The surface we are looking at belongs to an OmpR/PhoB-type domain-containing protein. It combines a helical patch, a few strand residues and several loops, and our binder, an antibody Fv, covers it with loops from both its heavy chain (HC) and its light chain (LC). Every structure here is modelled, and every binding outcome is a prediction drawn from those models, with nothing measured.

Here is the target: MAVVMDETTTSLVFARWTLHGDGRLTGVEADIQLAPKEGHVLRLLLASGGALMTKDRLLELAWPRGEVADESLTRCIYSLRKHLRADKGFIKTIYGKGYRFTCPVRTGDQPRAVAHVCAVCGQASNVQS

And here is the starting binder: VH: QVQLQESGPGLVKPSETLSLTCTVSGFSNEVYAKHWVRQAPGKGLEWLGVIMRLGITDYNTPFTSRLTISVDTSKNQFSLKLSSVTAADTAVYYCARSGFGSFIHWGQGTLVTVSS VL: EIVLTQSPDFQSVTPKEKVTITCRASQSVGDDLHWYQQKPDQSPKLLIKHASELVSGIPSRFSGSGSGTDFTLTINSLEAEDAATYYCQQSFLSPWTFGQGTKLEIK

Folding the sequences together gives this model.
């Protein structure tokens, strides 16, 4: 049975970076577990196809209960830029408006063939037999 | 190579809902935003709206109450529904995909006429 | 909403001559300005992206310049096949908008 890929968990690739479905961000010499909101904000930016994502739109999508001040988004962006190091410019500030992702984005996952359950872990072995 | 193709009824009665589907063919793993653009006969181009991954939408202001853009990822399709149409909605409707703001891929367009 | 005003609306031009079409934005769009060619009964075709970046496969006689509010599409040494309507489009702010178009004919 084929596994249907979910847009919220699909790996996204930009340059030499991969954002994994579980919020892990990997690069050439980097393996970083993003905080949940950092991962969500990055995924929103990557999903936009290079469109401007306004501050209000990002807040609405990442904090849907409206419980956060602008400072939370600003801290997420600062942290993401810090993780990206030399590639921090992939997240461009549009002053007074919001943020734009400037690097082309691809999906990294392929539909998996039917995955076989690991016989050892999934089929707790009967050691007595 | 990616190709976009619009499909749907070419004639719609006033007050009804115009419904179009864009089918994307050809493999691409690139992330593009998906748009509808229309052109009334003899007139210029008008952007209607966009849908991005995660269901993020944005609609041109005059259409916010009448327009729905949706996606069916299992069929590699995205759709337009425009409710309560009038003769002013008669146009060629294009689907298109954008990268970094420019419309890279266009469908060939389909004429929709609103008439009794 | 950002209004894009093209000039001229219409131009009849002799082959081999230089053609200049302008697009003025009602507020700055940075370099988020793109140019399209549309021939009768065809979909638009992207020529220039981000003000000045020539799209792969477009003849080098096409070029774009400008930033902010004032942009120019130039066709150096016009060919007969360049008879078409040309549009500018901005992607700086939603709603995305097009200019009203410039129709180019060959004398």
């Amino acid at each position: 049975m084929a596994v249907v890929m979910d847009e919220t968990t699909t790996s996204l690739v930009f340059a030499r970076w991969t954002l994994h479905g579980d919020g892990r961000l990997t690069g050439v010499e980097a393996d970083i577990q993003l905080a949940p909101k950092e991962g969500h904000v990055l995924r929103l930016l990557l999903a936009s196809g290079g469109a401007l994502m306004t501050k209000d739109r990002l807040l609405e999508l990442a904090w849907p209960r409206g419980e956060v001040a602008d400072e939370s988004l600003t801290r997420c962006i600062y942290s993401l830029r810090k993780h990206l190091r030399a590639d921090k410019g992939f997240i461009k500030t549009i002053y007074g408006k919001g943020y734009r992702f400037t690097c082309p984005v691809r999906t990294g996952d392929q539909p998996r063939a039917v995955a076989h359950v690991c016989a050892v872990c999934g089929q707790a072995s009967n050691v007595q037999s | 190579q990616v190709q976009l193709q619009e499909s749907g009824p070419g004639l719609v009665k006033p007050s009804e809902t115009l419904s179009l589907t864009c089918t994307v063919s050809g493999f691409s793993n690139e992330v593009y935003a998906k748009h509808w653009v229309r052109q009334a006969p003899g007139k210029g181009l008008e952007w209607l709206g966009v849908i991005m991954r995660l269901g993020i939408t944005d609609y041109n202001t005059p259409f916010t109450s009448r327009l729905t853009i949706s996606v069916d990822t299992s069929k590699n399709q995205f759709s337009l529904k425009l409710s309560s149409v009038t003769a002013a909605d008669t146009a060629v409707y294009y689907c298109a995909r954008s990268g970094f703001g420019s419309f890279i891929h266009w469908g060939q367009g389909t004429l929709v006429t609103v008439s009794s | 909403e950002i209004v894009l005003t093209q000039s001229p609306d219409f131009q009849s031009v002799t082959p081999k001559e230089k053609v200049t079409i302008t697009c003025r934005a009602s507020q700055s769009v940075g370099d988020d300005l793109h140019w399209y060619q549309q021939k009768p009964d065809q979909s638009p075709k992207l020529l220039i992206k981000h003000a000045s970046e020539l799209v792969s496969g477009i003849p080098s006689r096409f070029s774009g310049s400008g930033s902010g509010t004032d942009f120019t599409l130039t066709i150096n040494s016009l060919e007969a096949e360049d008879a078409a309507t040309y549009y500018c489009q901005q992607s700086f702010l939603s709603p995305w908008t097009f200019g009203q178009g410039t129709k180019l004919e060959i004398k």

Numbering runs sequentially along each chain, without an antibody scheme. Binder residues carry HC or LC, and the rest belong to the target. Each design is built on, and compared with, the best so far, which we call the parent sequence.

## Design 1: HC E30I

The short version for HC E30I: better predicted binding. In CDR-H1, glutamate and isoleucine alike only graze Val105 and Arg106, so the contacts do not explain the gain. Shedding a charge that has no firm partner may help. The mutation joins the parent sequence.

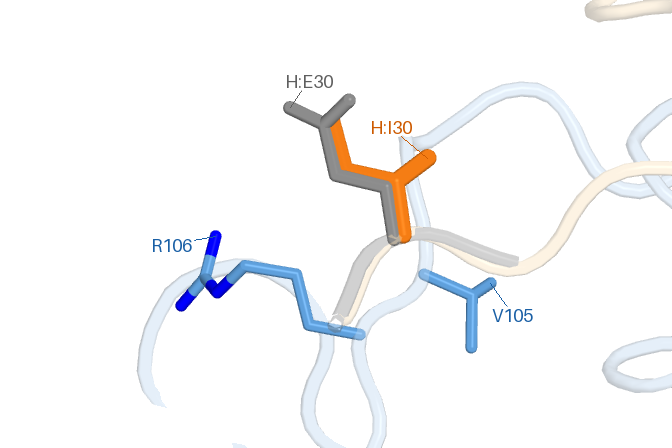
HC E30I beside Val105 and Arg106, with the old side chain gray, the new one orange and target residues blue. These views use one predicted model apiece and draw its polar contacts as dashes; the text goes by what most predictions agree on, which may be fewer bonds.

## Design 2: HC R53L and LC A51V

Consider HC R53L with LC A51V, a pair predicted to improve binding. In CDR-H2, HC Arg53 lies against Glu7 and Ala47. The leucine instead rests on Leu12 and Ala47 and forms a backbone hydrogen bond with Ala47, plausibly a better match for this nonpolar patch. LC position 51, in CDR-L2, has no lasting contact either way. We cannot divide the credit, and both mutations go forward.

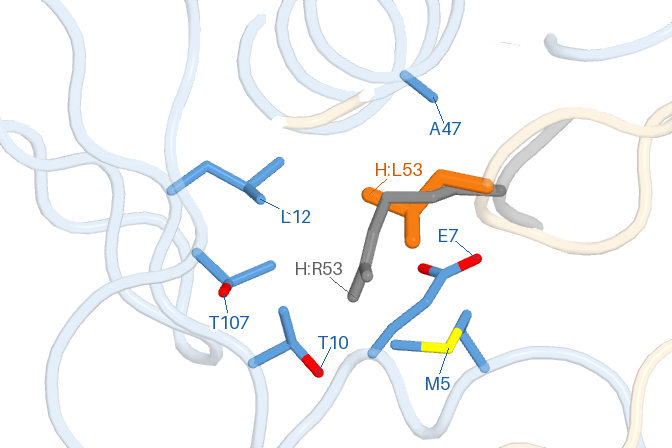
HC R53L among target residues including Glu7, Leu12 and Ala47.

## Design 3: HC F100P and LC L93W

The variant with HC F100P and LC L93W is expected to bind far less tightly than the parent sequence. HC Phe100, in CDR-H3, spreads across Gly50, Thr102, Cys103 and Pro104, and its backbone hydrogen-bonds to that of Gly49. Proline, smaller and lacking an amide hydrogen, keeps only Thr102. In CDR-L3, tryptophan meets Lys97 as leucine does. Proline is the likelier cause, though neither mutation is tested alone, and we keep neither.

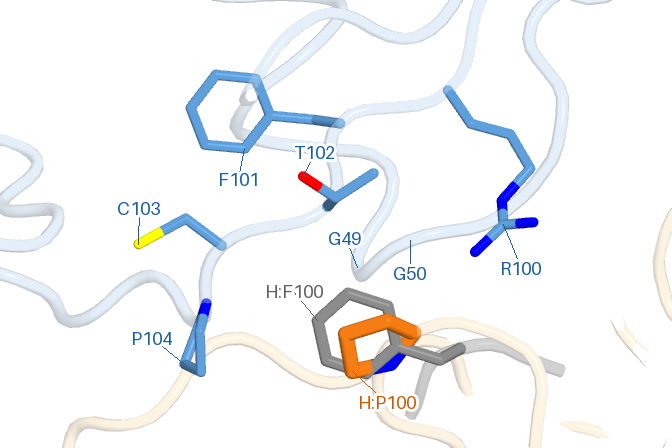
HC F100P with Gly49, Gly50 and the target stretch from Arg100 to Pro104.

## Design 4: HC G99L

For the HC G99L variant, modelled binding improves. Glycine at this CDR-H3 position hardly reaches Gly49, whereas leucine settles against it. A target glycine leaves its backbone exposed, and the added side chain probably helps by covering it. We carry the leucine forward.

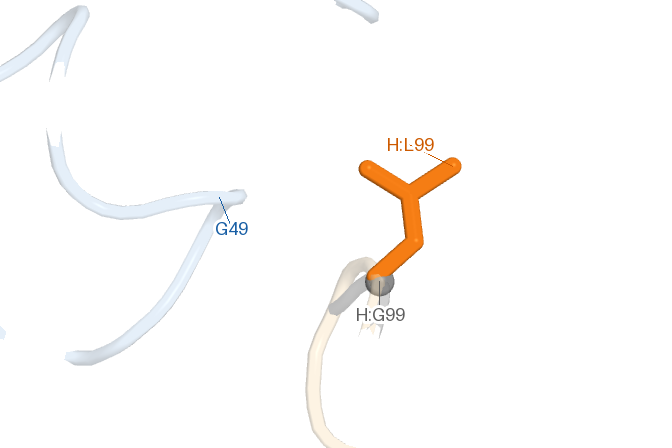
HC G99L next to the target's Gly49.

## Design 5: HC N29S

With HC N29S introduced, computed affinity holds steady. HC Asn29, in CDR-H1, leans on Arg106 and is hydrogen-bonded to Thr107. Serine retains only the backbone-to-backbone link with Thr107, but adds a hydrogen bond to Arg106, which may compensate. The parent sequence stands.

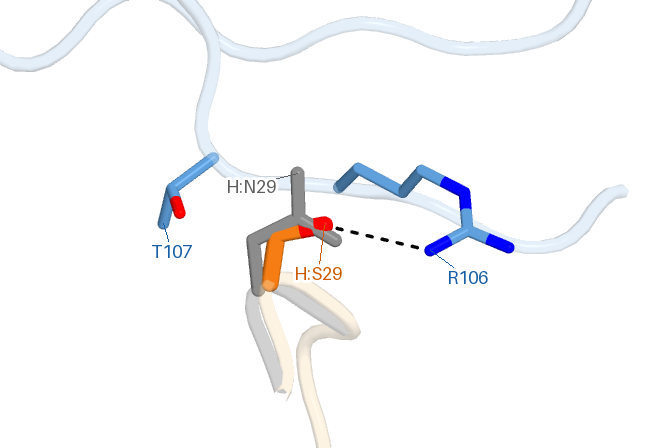
HC N29S with Arg106 and Thr107.

## Design 6: HC V31F and LC D32W

In brief, HC V31F with LC D32W gives much worse predicted binding. HC Val31, in CDR-H1, nestles among Ala47, Val105 and Arg106. Phenylalanine keeps the backbone bond to Val105 but shifts its packing to Gly49, suggesting that the ring does not fit. HC Leu99 also loses Gly49, and HC Asn29 loses some bonding to Thr107.

In CDR-L1, tryptophan touches Ala51 and Arg100 but gives up the salt bridge from LC Asp32 to Arg100. Either mutation could be costly, and both are dropped.

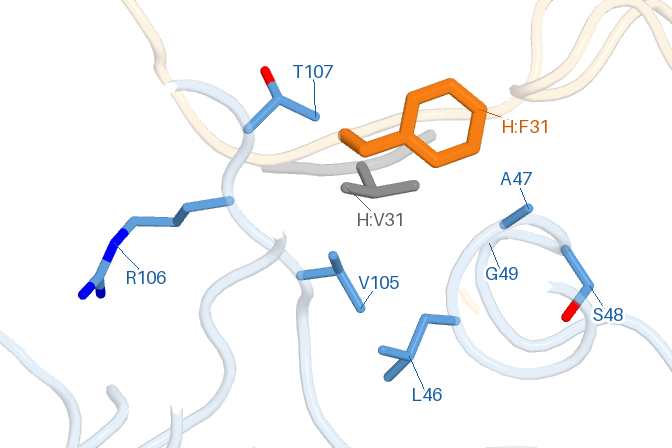
HC V31F with target residues Leu46 to Gly49 and Val105 to Thr107.

## Design 7: HC I30T

Take HC I30T, which is predicted to leave binding about the same. In the current parent sequence, HC Ile30 rests on Arg106. Threonine only brushes it, while a hydrogen bond appears between the HC Gly55 backbone and Glu7. Perhaps the earlier gain owes more to removing glutamate than to adding isoleucine. We keep isoleucine.

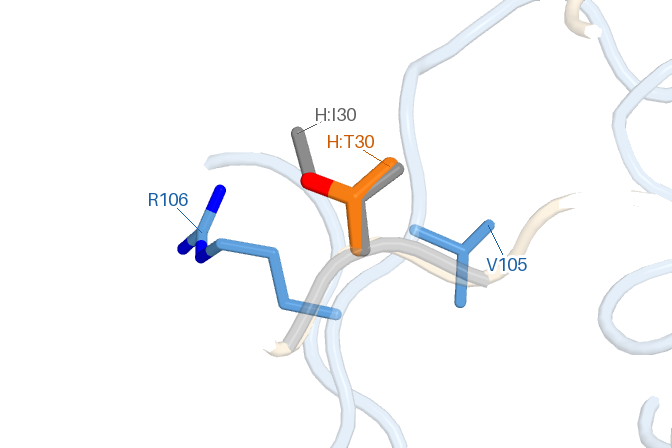
HC I30T beside Val105 and Arg106.

## Design 8: HC S102A

The HC S102A variant is modelled to bind about as tightly as the parent sequence. Although this position lies in CDR-H3, neither residue holds a contact with the target, so the hydroxyl seems dispensable. Serine stays.

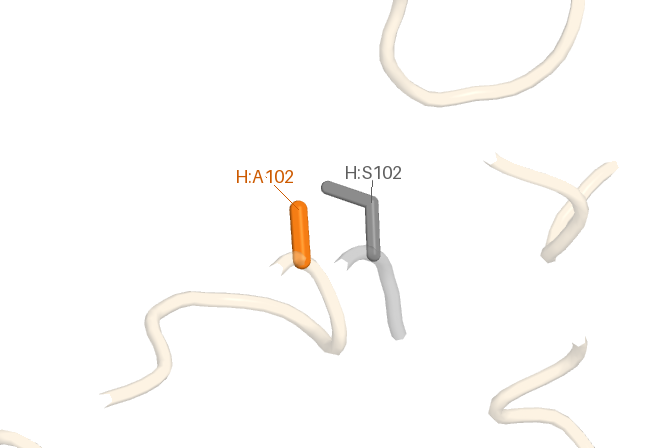
HC S102A, with no target residue near enough to draw.

## Design 9: LC V55A and LC S94T

For LC V55A with LC S94T, predicted binding is essentially unchanged. These positions, in CDR-L2 and CDR-L3 respectively, make no persistent target contact before or after, which probably explains the tie. Neither mutation is retained.

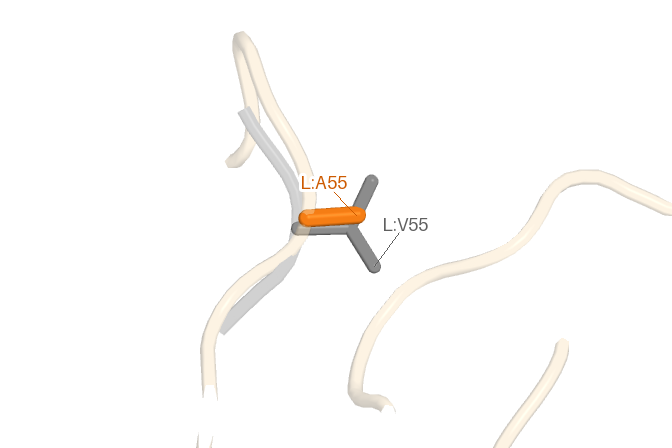
LC V55A, with no target residue close enough to show.

## Design 10: HC V31I and HC L53Y

With HC V31I and HC L53Y in place, expected affinity stays level. Isoleucine keeps Ala47 and Val105 and trades Arg106 for Thr107. Tyrosine preserves the contacts of HC Leu53, which now include Glu7, and also reaches Thr107. HC Asn29 loses a hydrogen bond to that threonine, possibly offsetting the added packing. The parent sequence remains.

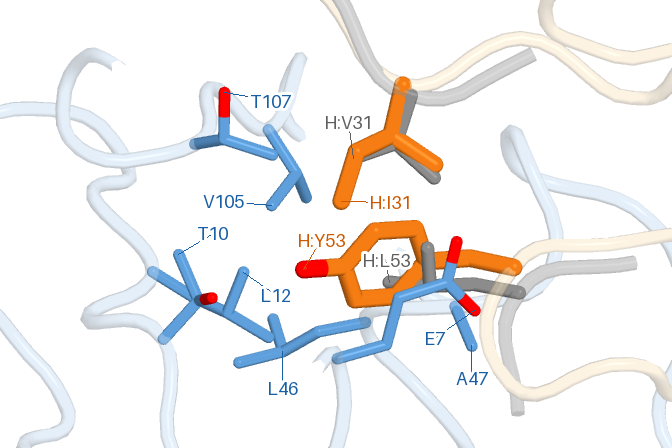
HC V31I and HC L53Y near Glu7, Leu12, Ala47, Val105 and Thr107.

## Design 11: HC M52S

The short version for HC M52S: weaker predicted binding. HC Met52, in CDR-H2, presses against Ser48 on the helix. Serine merely skims Ala47, and neighboring HC Leu53 loses Leu12. The longer side chain may both cover the helix and position its neighbor, and we keep it.

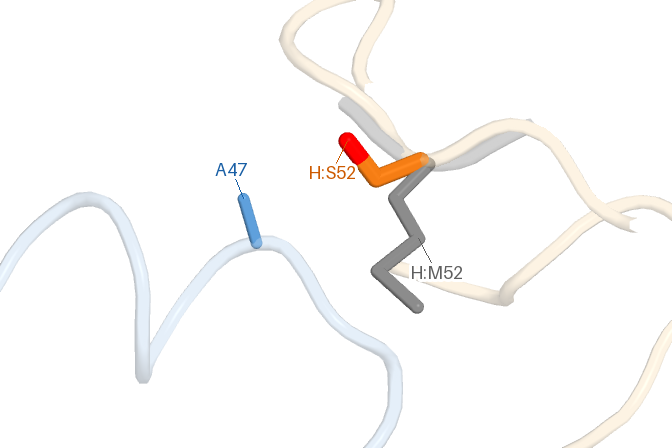
HC M52S near Ala47, with the old binder laid onto the new pose.

## Design 12: HC V31I

Now consider HC V31I alone, which makes little difference to computed binding. Isoleucine reproduces valine's packing and its backbone bond to Val105, although HC Asn29 again loses a hydrogen bond to Thr107. The site apparently accepts one more carbon without rewarding it, so valine stays.

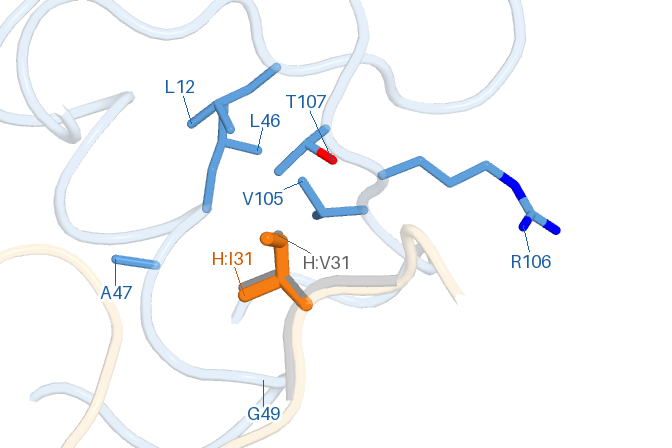
HC V31I with target neighbors including Ala47, Val105 and Arg106.

## Design 13: HC T57Y

The HC T57Y variant is predicted to match the parent sequence in binding. This CDR-H2 residue hydrogen-bonds to the target's Arg57 through its backbone, which may be why a much larger side chain is tolerated. LC Leu93 loses touch with Lys97 at no evident net cost. We retain threonine.

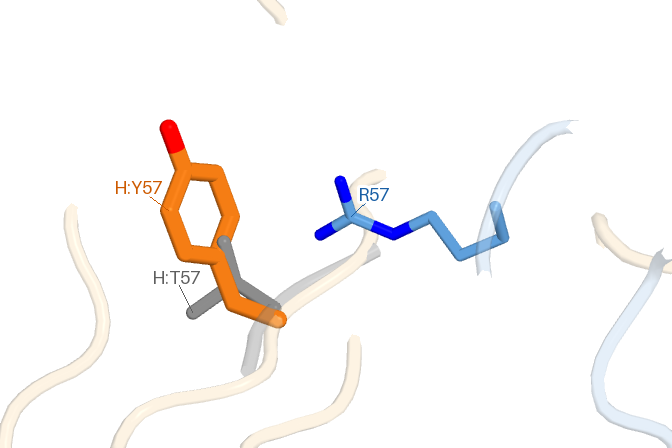
HC T57Y beside the target's Arg57.

## Design 14: HC N29R and HC L53Y

For HC N29R with HC L53Y, modelled binding stays much the same. Arginine keeps the backbone pairing with Thr107 and replaces asparagine's other contacts with packing along Thr107, Asp109 and Gln110. Tyrosine again adds Thr107. The wider footprint brings no clear benefit, and neither mutation goes forward.

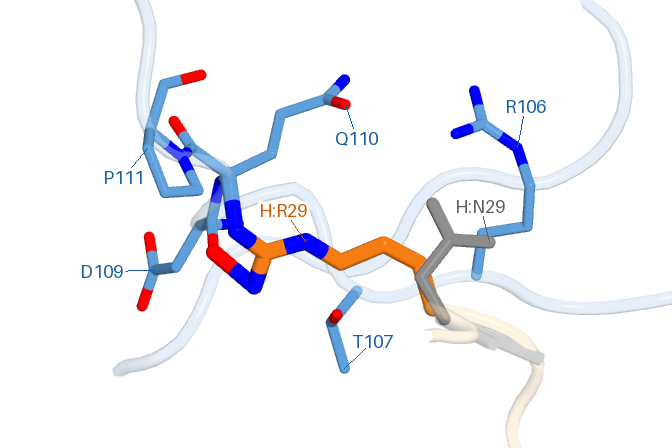
HC N29R with Arg106, Thr107, Asp109 and Gln110.

## Design 15: HC L53Y and LC L93Q

With HC L53Y and LC L93Q introduced, predicted affinity holds. Tyrosine once more extends to Thr107, while glutamine hydrogen-bonds to Lys97 where leucine packs. Lysine offers both a hydrocarbon stem and a charged tip, so either partner may suit it. We leave the parent sequence as it is.

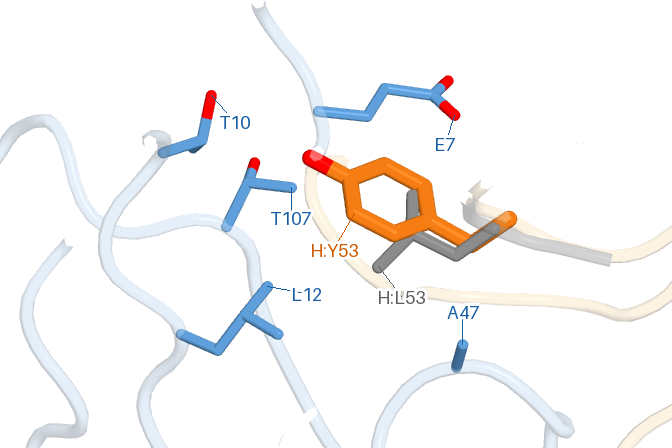
HC L53Y among Glu7, Leu12, Ala47 and Thr107.

## Design 16: HC N29R

Briefly, HC N29R alone brings no real change in predicted binding. Here only the backbone pairing with Thr107 survives. Asparagine, serine and arginine all share that pairing, suggesting that it matters more than the side chain. Asparagine stays.

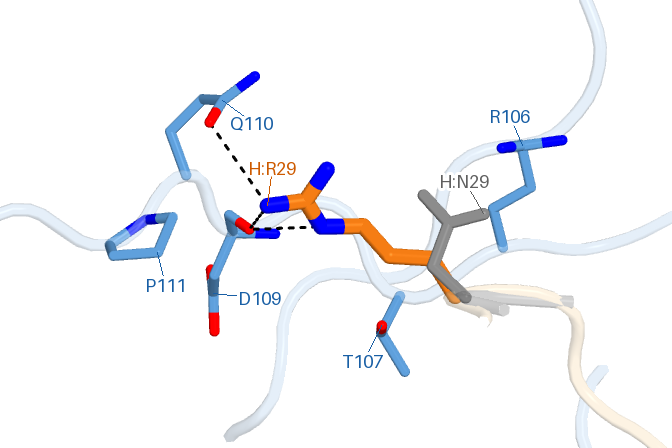
HC N29R alongside Arg106, Thr107, Asp109, Gln110 and Pro111.

## What the predictions favor

The best design overall is design 4, which carries HC E30I, HC R53L, HC G99L and LC A51V and is predicted to bind far better than the start.

Its sequence is: VH: QVQLQESGPGLVKPSETLSLTCTVSGFSNIVYAKHWVRQAPGKGLEWLGVIMLLGITDYNTPFTSRLTISVDTSKNQFSLKLSSVTAADTAVYYCARSLFGSFIHWGQGTLVTVSS VL: EIVLTQSPDFQSVTPKEKVTITCRASQSVGDDLHWYQQKPDQSPKLLIKHVSELVSGIPSRFSGSGSGTDFTLTINSLEAEDAATYYCQQSFLSPWTFGQGTKLEIK

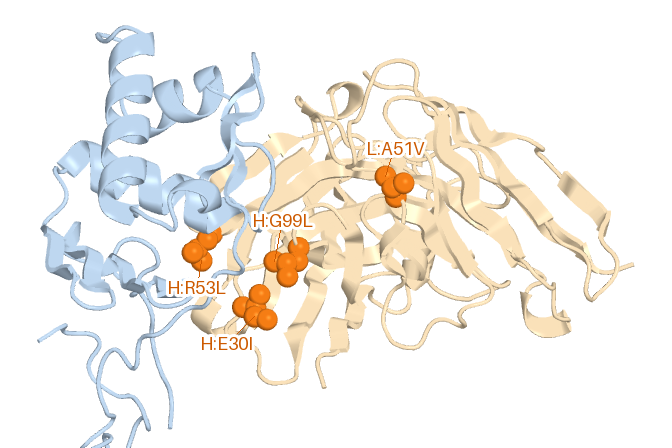
The whole final complex, with the target pale blue, the binder pale orange and side chains that differ from the start as orange spheres.

The predictions favor a heavy chain that pairs its backbone with Ala47, Gly49, Val105 and Thr107 and surrounds those bonds with nonpolar packing. That means valine or isoleucine at HC 31, methionine at HC 52, leucine or tyrosine at HC 53, leucine at HC 99 and phenylalanine at HC 100. HC 30 does better with isoleucine or threonine than with glutamate, while HC 29 and HC 57 tolerate quite different side chains.

The models also place HC Leu54 against Glu7, Thr8 and the helix, HC Ile56 on Leu61, and LC Phe92 on Ile94 and Lys97, though no design varies them. LC Asp32 supplies an acidic partner for Arg100.

The predictions argue against shrinking HC 52 to serine or HC 99 to glycine. With less certainty, because these changes come in pairs, they also disfavor arginine at HC 53, proline at HC 100, an aromatic ring at HC 31 and giving up the salt bridge at LC 32.